Antibody side chains at the surface of a nucleoside phosphorylase

The target, a pyrimidine/purine nucleoside phosphorylase from Nitrosomonadales, presented a mixed surface of strands and loops, with aromatic side chains lying among charged groups and exposed backbone. An antibody Fv had to cover the nonpolar patches without stranding the polar groups between them. All structures and binding outcomes were computed, and none was tested experimentally.

Target sequence: MSDRIDNVSVGKKANVFFDGKCVSHSVFFPDGSRKTVGVVLPHSKLTFNVGTPELMEISGGTCQVRIAGESGFKTYAEGSSFSVAANGSFDIHTDADAVHYVCSFG

Starting Fv: VH: QVQLQQPGAELVRPGASVKLSCKASGYTFEEHNMNWFKQRPDQGLEWIGRIIIVYNTVHYNQKFKDKAILTVDRSSSTAYMQLSSLTSEDSAVYYCTRDGFGPHNEDDPEYWGQGTSVTVSS VL: DVVMTQTPLSLPVSLGDQASISCRSSQTVVNSLGYTDLHWYLQKPGQSPKLLIYKVPYRASGVPDRFSGSGSGTDFTLKISRVEAEDLGVYFCSQDTKGRYTFGGGTKLEIK

Structure prediction before any mutation:
Amino acid sequence: MSDRIDNVSVGKKANVFFDGKCVSHSVFFPDGSRKTVGVVLPHSKLTFNVGTPELMEISGGTCQVRIAGESGFKTYAEGSSFSVAANGSFDIHTDADAVHYVCSFG
Amino acid sequence: QVQLQQPGAELVRPGASVKLSCKASGYTFEEHNMNWFKQRPDQGLEWIGRIIIVYNTVHYNQKFKDKAILTVDRSSSTAYMQLSSLTSEDSAVYYCTRDGFGPHNEDDPEYWGQGTSVTVSS
Amino acid sequence: DVVMTQTPLSLPVSLGDQASISCRSSQTVVNSLGYTDLHWYLQKPGQSPKLLIYKVPYRASGVPDRFSGSGSGTDFTLKISRVEAEDLGVYFCSQDTKGRYTFGGGTKLEIK
Repeated sequence: MSDRIDNVSVGKKANVFFDGKCVSHSVFFPDGSRKTVGVVLPHSKLTFNVGTPELMEISGGTCQVRIAGESGFKTYAEGSSFSVAANGSFDIHTDADAVHYVCSFG
Repeated sequence: QVQLQQPGAELVRPGASVKLSCKASGYTFEEHNMNWFKQRPDQGLEWIGRIIIVYNTVHYNQKFKDKAILTVDRSSSTAYMQLSSLTSEDSAVYYCTRDGFGPHNEDDPEYWGQGTSVTVSS
Repeated sequence: DVVMTQTPLSLPVSLGDQASISCRSSQTVVNSLGYTDLHWYLQKPGQSPKLLIYKVPYRASGVPDRFSGSGSGTDFTLKISRVEAEDLGVYFCSQDTKGRYTFGGGTKLEIK
């Protein structure tokens, strides 16, 4: 996995969630697809509801994630990923380190 | 609050050209792709093409490659489709559509304009 | 191109009936991520199409649960459990698996 995404356009205005505890930028690809690249700040406990399916790839740090309908939290570190079905939700908890991610949409 | 405003009707003569507009508001214009569709009562819906506004590139249905030209004016948040060498086969309703998707916790669905009815008559 | 075939072309019903509309694609509409790029629209007279089912089986926001989409591979069904007057119109299936949209020919849901 590369540390960067090349040859893309980046939206200057950030997507800001939960009073700034999660911030991302949209990244636009030449084929018309897009992703977001973002961070969840340390000591955050957030719940995301999704419309379209999402793939969350952790690119830095370690978080605990519970996907709705599953029994508990699982640990996701750099290089790991999880998927959320359409109209689903997930809880994400961070500790001392920020968590960095790339989100793809299904 | 998303709006795609299209003129209701255009009456044109065979052999002429027409430039159809689709004025967008209520969202960041370049962050969504714009598609165009043709609908005739007896032949259903056909996809004409898509403009990827961020890159100003167009993907055409091959059937419409020599008929339609898709452009945008970012300063006015307006998409255009020019149709050339009009015949009776071009009489149809033409829709612009903004694709749907958004980051977490947003419902950002696809959105359709009301359509422009083009009538080609001598 | 992926050819989409809808049946029936016309479906007369009484209010309160269950309705079922079939859509068949000439090739798979499952994309490289494993999602099914098969969608259903309702178009009422004088209106633009309205998305009902997005990437079968997911209902679009605000669509009543009496609408359901099912199927896999190349064979798909839209069901309306109890038809209401507001459900009358023309239904289209569509696909955009490789970025090119194609549509079924439509099914007119109308009163007997």

Numbering was sequential along each chain. H: and L: marked the antibody's heavy and light chains, and unprefixed residues belonged to the target. Each round modified the baseline, the best design up to that point, and was compared with it.

Round 1 made the replacement H:P103D in CDR-H3, where the proline had rested against N15 and F17. It was predicted to improve binding and became the baseline. The aspartate formed a salt bridge with R34, the likely source of the gain in this setting.

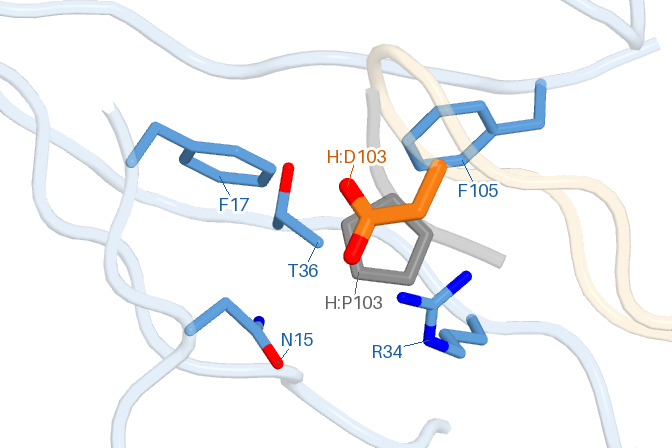
H:P103D near N15, F17 and R34, with the old side chain gray, the new one orange and target residues blue. Throughout, dashed lines are the polar contacts of just the one model drawn; the text counts only contacts that most of the models share.

Round 2 tested H:E31F/H:N105G. H:E31 in CDR-H1 had touched F28, while H:N105 in CDR-H3 had touched F48 and hydrogen-bonded to the N49 backbone. The variant seemed, in the prediction, to bind about as strongly as the baseline and was set aside. H:F31 still met F28, and the glycine kept only the main-chain bond to N49. A gain and a loss may have cancelled.

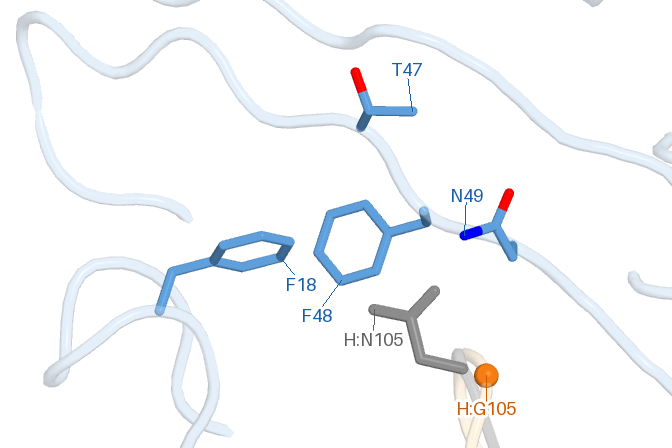
H:N105G beside F48 and N49.

Round 3 tested H:F101Y/H:H104L in CDR-H3. H:F101 had contacted F28 and R34; H:H104 had lain against F17, F48 and C103 and hydrogen-bonded to E54. The binder ended up with about the same predicted binding, and the baseline stood. The tyrosine retained only R34. The leucine reached F17, F48, F90 and Y101, so nonpolar contact perhaps offset the lost bond to E54.

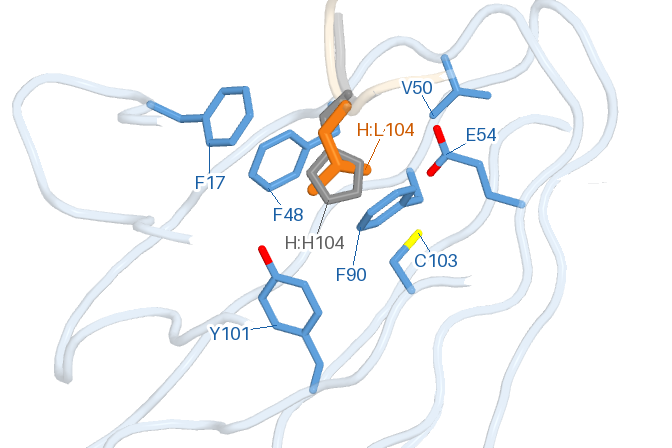
H:H104L among F17, F48, E54, F90 and Y101.

Round 4 combined H:E31F/L:L33F. H:E31 had touched F28, and L:L33 in CDR-L1 had made no lasting contact. Predicted affinity rose, and both replacements were kept. H:F31 covered G11 and F28, while L:F33 lay across S104, F105 and G106 at the target's C-terminus. H:D103 exchanged its salt bridge for contacts with N15 and F17. Added aromatic surface probably helped, although the round did not separate the two contributions.

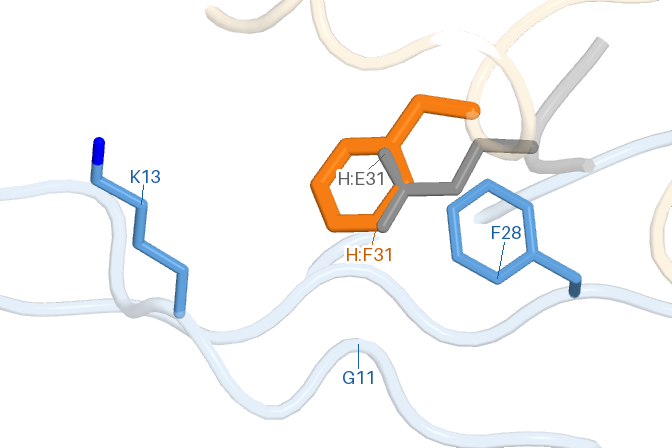
H:E31F near G11, K13 and F28.

Round 5 introduced H:N105V where the asparagine had touched F17 and F48 and bonded to the N49 backbone. This was predicted to weaken binding and was dropped. Valine retained only F17. Because glycine had preserved the main-chain bond to N49, the branched side chain may have hindered that close approach.

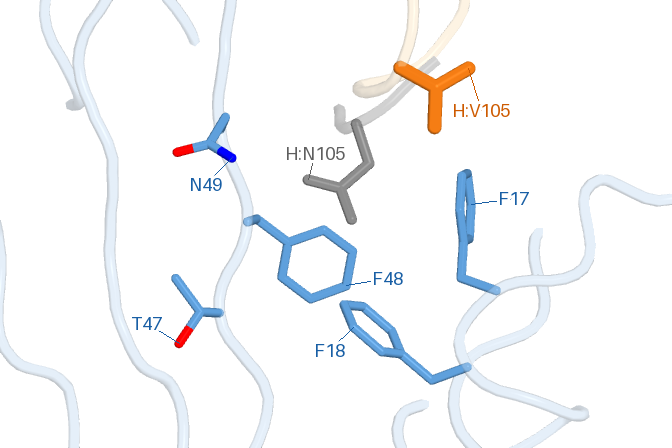
H:N105V near F17, F48 and N49.

Round 6 tested H:Y55H/H:N105D. H:Y55 in CDR-H2 had hydrogen-bonded to S9 and the F28 backbone and lain along F28, F29 and P30; H:N105 had engaged F17, F48 and N49. The modelled variant appeared to bind far less strongly than the baseline and was rejected. The histidine bonded to the F29 backbone and touched F29 and P30, but lost S9 and F28. The aspartate kept the N49 bonds without the aromatic contacts. Either loss could have contributed.

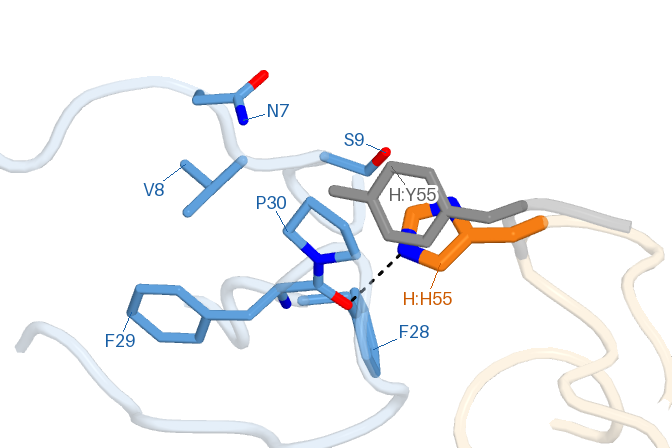
H:Y55H beside S9, F28, F29 and P30.

Round 7 made H:D107I at a CDR-H3 position with no stable target contact. The computed binding came out much as before, and the replacement was not kept. Isoleucine reached G51, but H:D103 lost contacts with N15, F17 and S24, possibly cancelling any benefit.

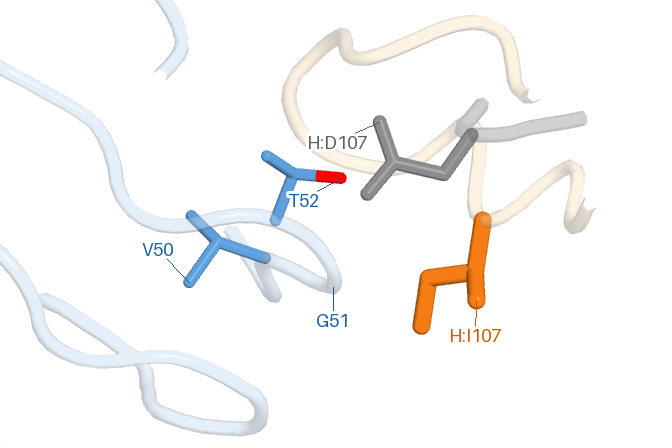
H:D107I near V50, G51 and T52.

Round 8 combined H:E30D/H:F101Q/H:D103P. H:E30 had no steady partner and H:F101 only grazed R34. H:D103 had hydrogen-bonded to N15, S24 and T36 and touched F17, though close to the like-charged E54. Predicted affinity fell, and the baseline was retained. H:D30 remained out of contact, the glutamine met R34, and the proline touched N15 and F17. The lost hydrogen bonds may have mattered in this pose, but no replacement could be singled out.

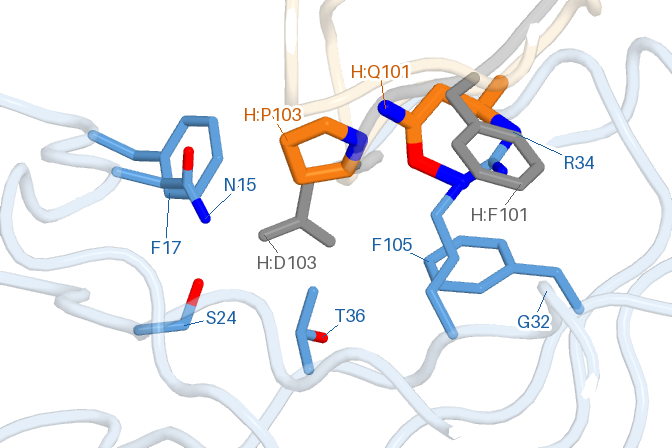
H:D103P and H:F101Q near N15, F17, S24, R34 and T36.

Round 9 tested H:H32Y/H:F101W/L:P57S. Neither H:H32 nor L:P57 had held a target contact, and H:F101 had only brushed R34. The combination was predicted to improve binding and became the baseline. The tryptophan lay against G51 and T52, and L:F33 extended its contacts to P53, E54 and L55. The larger ring was a plausible cause, although H:Y32 and L:S57, still away from the target, could have acted by shaping their loops.

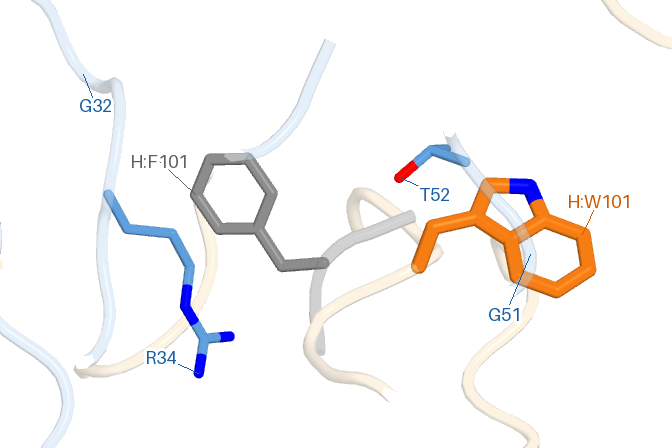
H:F101W with R34, G51 and T52.

Round 10 tested H:T57M/H:H104V/L:Y35M. H:T57 had grazed P30, and H:H104 had touched F17, F48 and C103 while bonding to E54. L:Y35 had touched P53 and A86 and bonded to the A86 backbone. The variant seemed far weaker than the baseline in predicted binding and was discarded. H:M57 still only grazed P30, the valine kept just F17 and F48, and L:M35 kept just P53. Losing the E54 and A86 bonds together, without the extra reach seen for leucine at H:104, probably explained the decline.

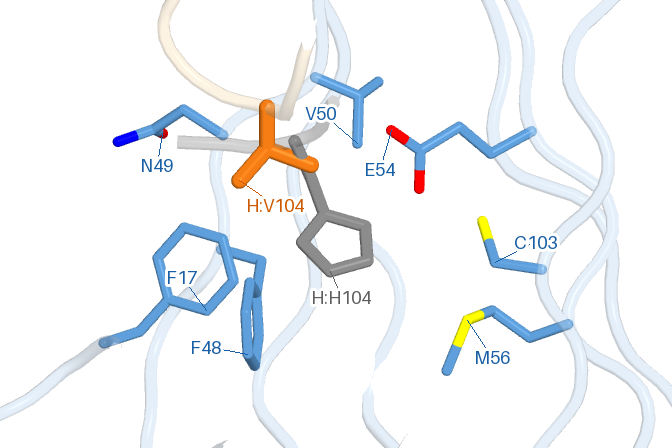
H:H104V among F17, F48, E54 and C103.

Round 11 made H:D103P alone. By then the aspartate sat near the like-charged E54 with no steady favorable contact. The binder ended up with similar predicted binding, so the aspartate stayed. Proline touched N15, while the main-chain bonds from H:G102 to R34 and from H:H104 to E54 disappeared. Relief of repulsion may have balanced these losses, and the aspartate's earlier advantage apparently depended on its surroundings.

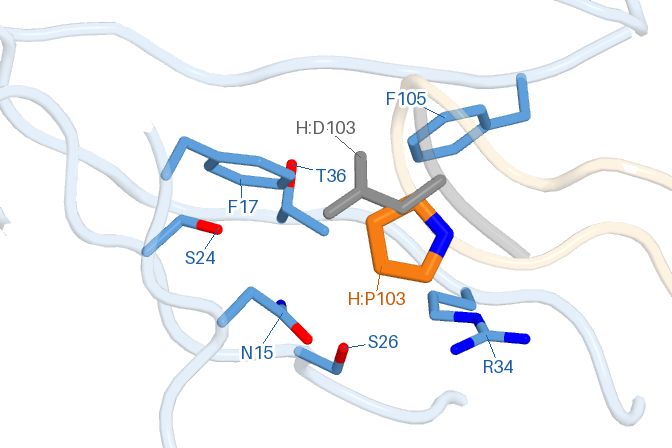
H:D103P near N15, F17 and R34.

Round 12 introduced L:F33Y, where the phenylalanine had spanned P53, E54, L55, S104, F105 and G106. Predicted affinity went down, and the replacement was dropped. Tyrosine touched only G106, and neighboring L:Y35 lost A86. The added hydroxyl probably did not fit the closely packed site.

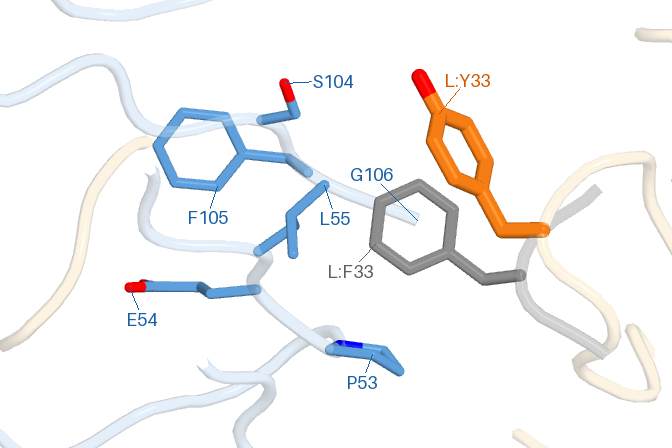
L:F33Y beside P53, E54, L55, S104, F105 and G106.

Round 13 made H:Y55D, replacing the ring that had linked S9 with F28, F29 and P30. It was predicted to weaken binding and was not kept. Aspartate held only S9, and H:F31 moved from G11 and F28 to K13 and N15. H:E30 gained a salt bridge with K13, which apparently could not make up for the lost aromatic packing.

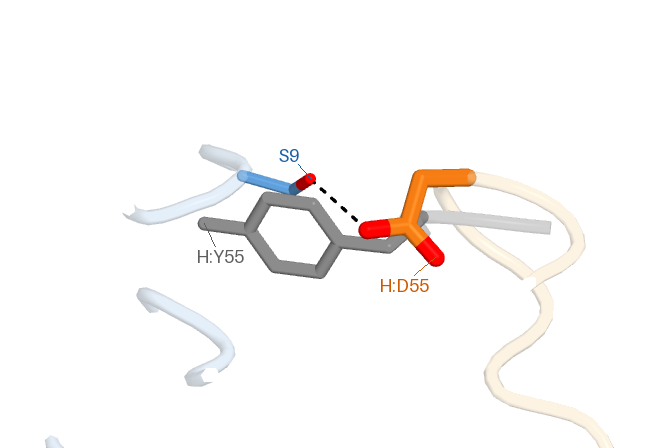
H:Y55D beside S9, with the old binder laid onto the new pose.

Round 14 tested H:N33M in CDR-H1, where the asparagine had bonded to the G32 backbone. The modelled variant appeared to bind about as strongly as the baseline, which remained in place. Methionine lay against G32, suggesting that packing could stand in for this hydrogen bond.

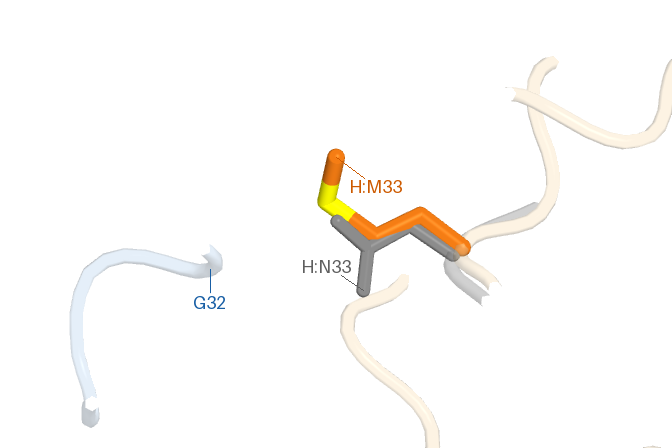
H:N33M beside G32.

Round 15 combined L:F33Y/L:Y35S. L:F33 had covered P53 to L55 and the C-terminus, and L:Y35 had engaged P53 and A86. Computed binding turned out much worse, and both were rejected. L:Y33 touched only S104 and G106, while the serine bonded to the G106 backbone. The decline was larger than with L:F33Y alone, suggesting that the ring at L:35 also contributed.

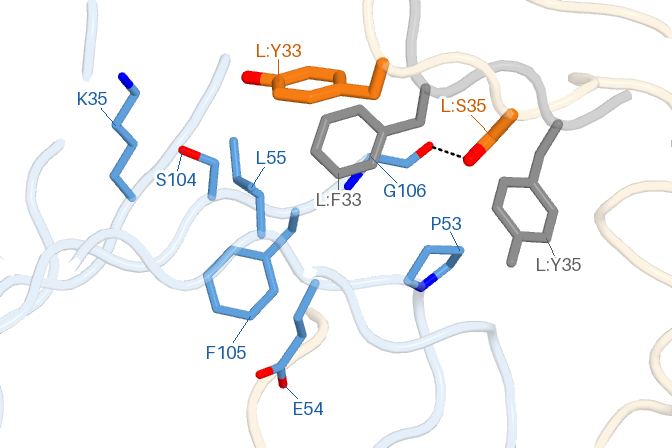
L:F33Y and L:Y35S near P53, L55, S104, F105 and G106.

Round 16 tested H:N33P/L:F33L, removing the asparagine bonded to G32 and the ring spanning P53 to L55 and the C-terminus. Predicted affinity dropped sharply, and the baseline stood. Proline only skimmed G32, leucine only skimmed F105 and G106, and L:Y35 lost A86. Leucine probably filled its site poorly, though proline may also have distorted CDR-H1.

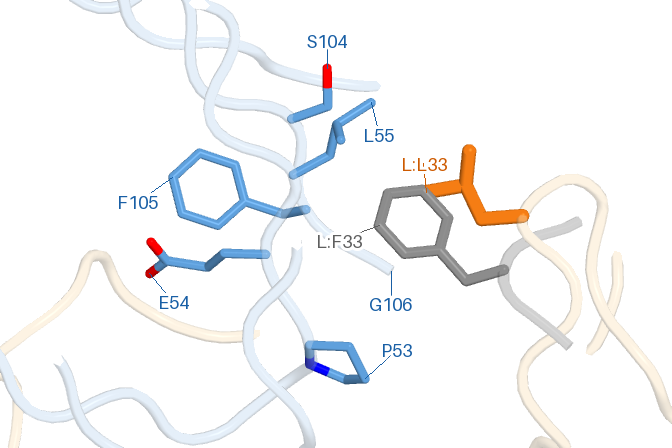
L:F33L near P53, L55, F105 and G106.

Round 17 combined H:D103A/H:N105V/L:F33L. H:D103 had lain near E54, H:N105 had engaged F17, F48 and N49, and L:F33 had covered its patch at the C-terminus. The set was predicted to weaken binding greatly and was discarded. Alanine grazed E54, valine made no stable contact, and leucine kept only S104 and F105. Removing the like charge evidently did not compensate for the losses in both chains.

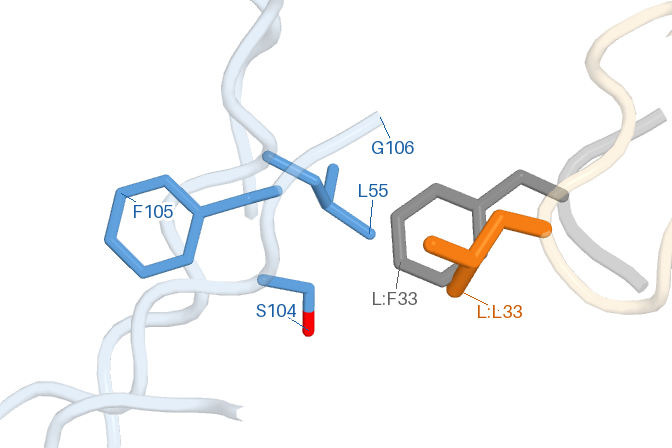
L:F33L near L55, S104, F105 and G106, with the old binder laid onto the new pose.

Round 18 tested H:N105K/L:F33L/L:Y54H. H:N105 had held F17, F48 and N49, L:F33 had bridged P53 to L55 and the C-terminus, and the framework residue L:Y54 had touched G51 and bonded to its backbone. The variant seemed to bind less strongly than the baseline in the prediction and was not kept. Lysine retained only the main-chain bond to N49, leucine grazed F105 and G106, and histidine bonded to N87 instead of G51. Reduced packing at all three positions was a likely cause.

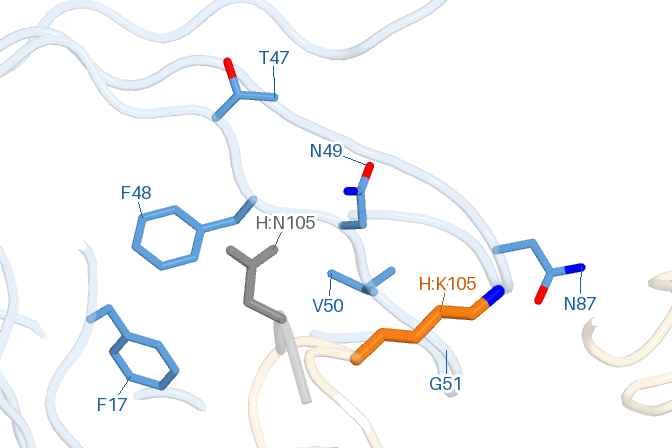
H:N105K near F17, F48 and N49.

The best design was that of round 9, carrying H:E31F/H:H32Y/H:F101W/H:P103D/L:L33F/L:P57S. It was predicted to bind far better than the starting Fv, with a confidently modelled interface.

Final Fv: VH: QVQLQQPGAELVRPGASVKLSCKASGYTFEFYNMNWFKQRPDQGLEWIGRIIIVYNTVHYNQKFKDKAILTVDRSSSTAYMQLSSLTSEDSAVYYCTRDGWGDHNEDDPEYWGQGTSVTVSS VL: DVVMTQTPLSLPVSLGDQASISCRSSQTVVNSFGYTDLHWYLQKPGQSPKLLIYKVSYRASGVPDRFSGSGSGTDFTLKISRVEAEDLGVYFCSQDTKGRYTFGGGTKLEIK

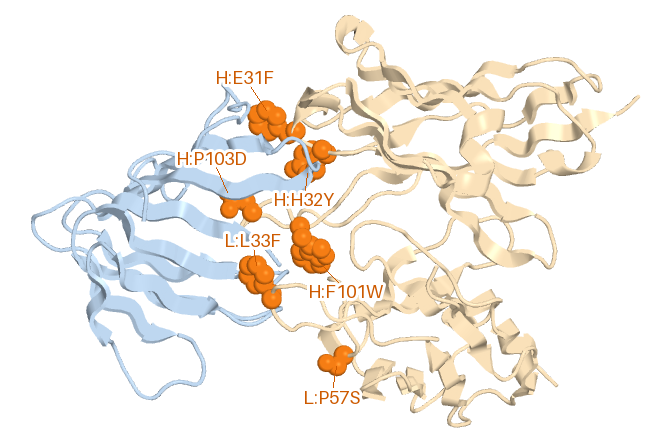
The final complex, with the target pale blue, the binder pale orange and side chains that differ from the start as orange spheres.

Overall, the predictions favored aromatic side chains at separate patches, supported by hydrogen bonds to the target backbone. Single replacements gave the clearest support for phenylalanine at L:33, between P53 to L55 and the C-terminus, tyrosine at H:55, along S9 and F28 to P30, and asparagine at H:105, against F48 and N49. Evidence from combined replacements also favored H:F31 on F28, H:W101 on G51 and T52, and L:Y35 on P53 and A86. H:104 suited histidine, which bonded to E54 beside F17 and F48, although leucine was tolerated in one pairing. H:33 accepted methionine, and H:103 accepted either aspartate or proline in the final setting. The predictions argued against tyrosine at L:33, aspartate at H:55 and valine at H:105 and, less directly, against leucine at L:33 or removal of the ring at L:35.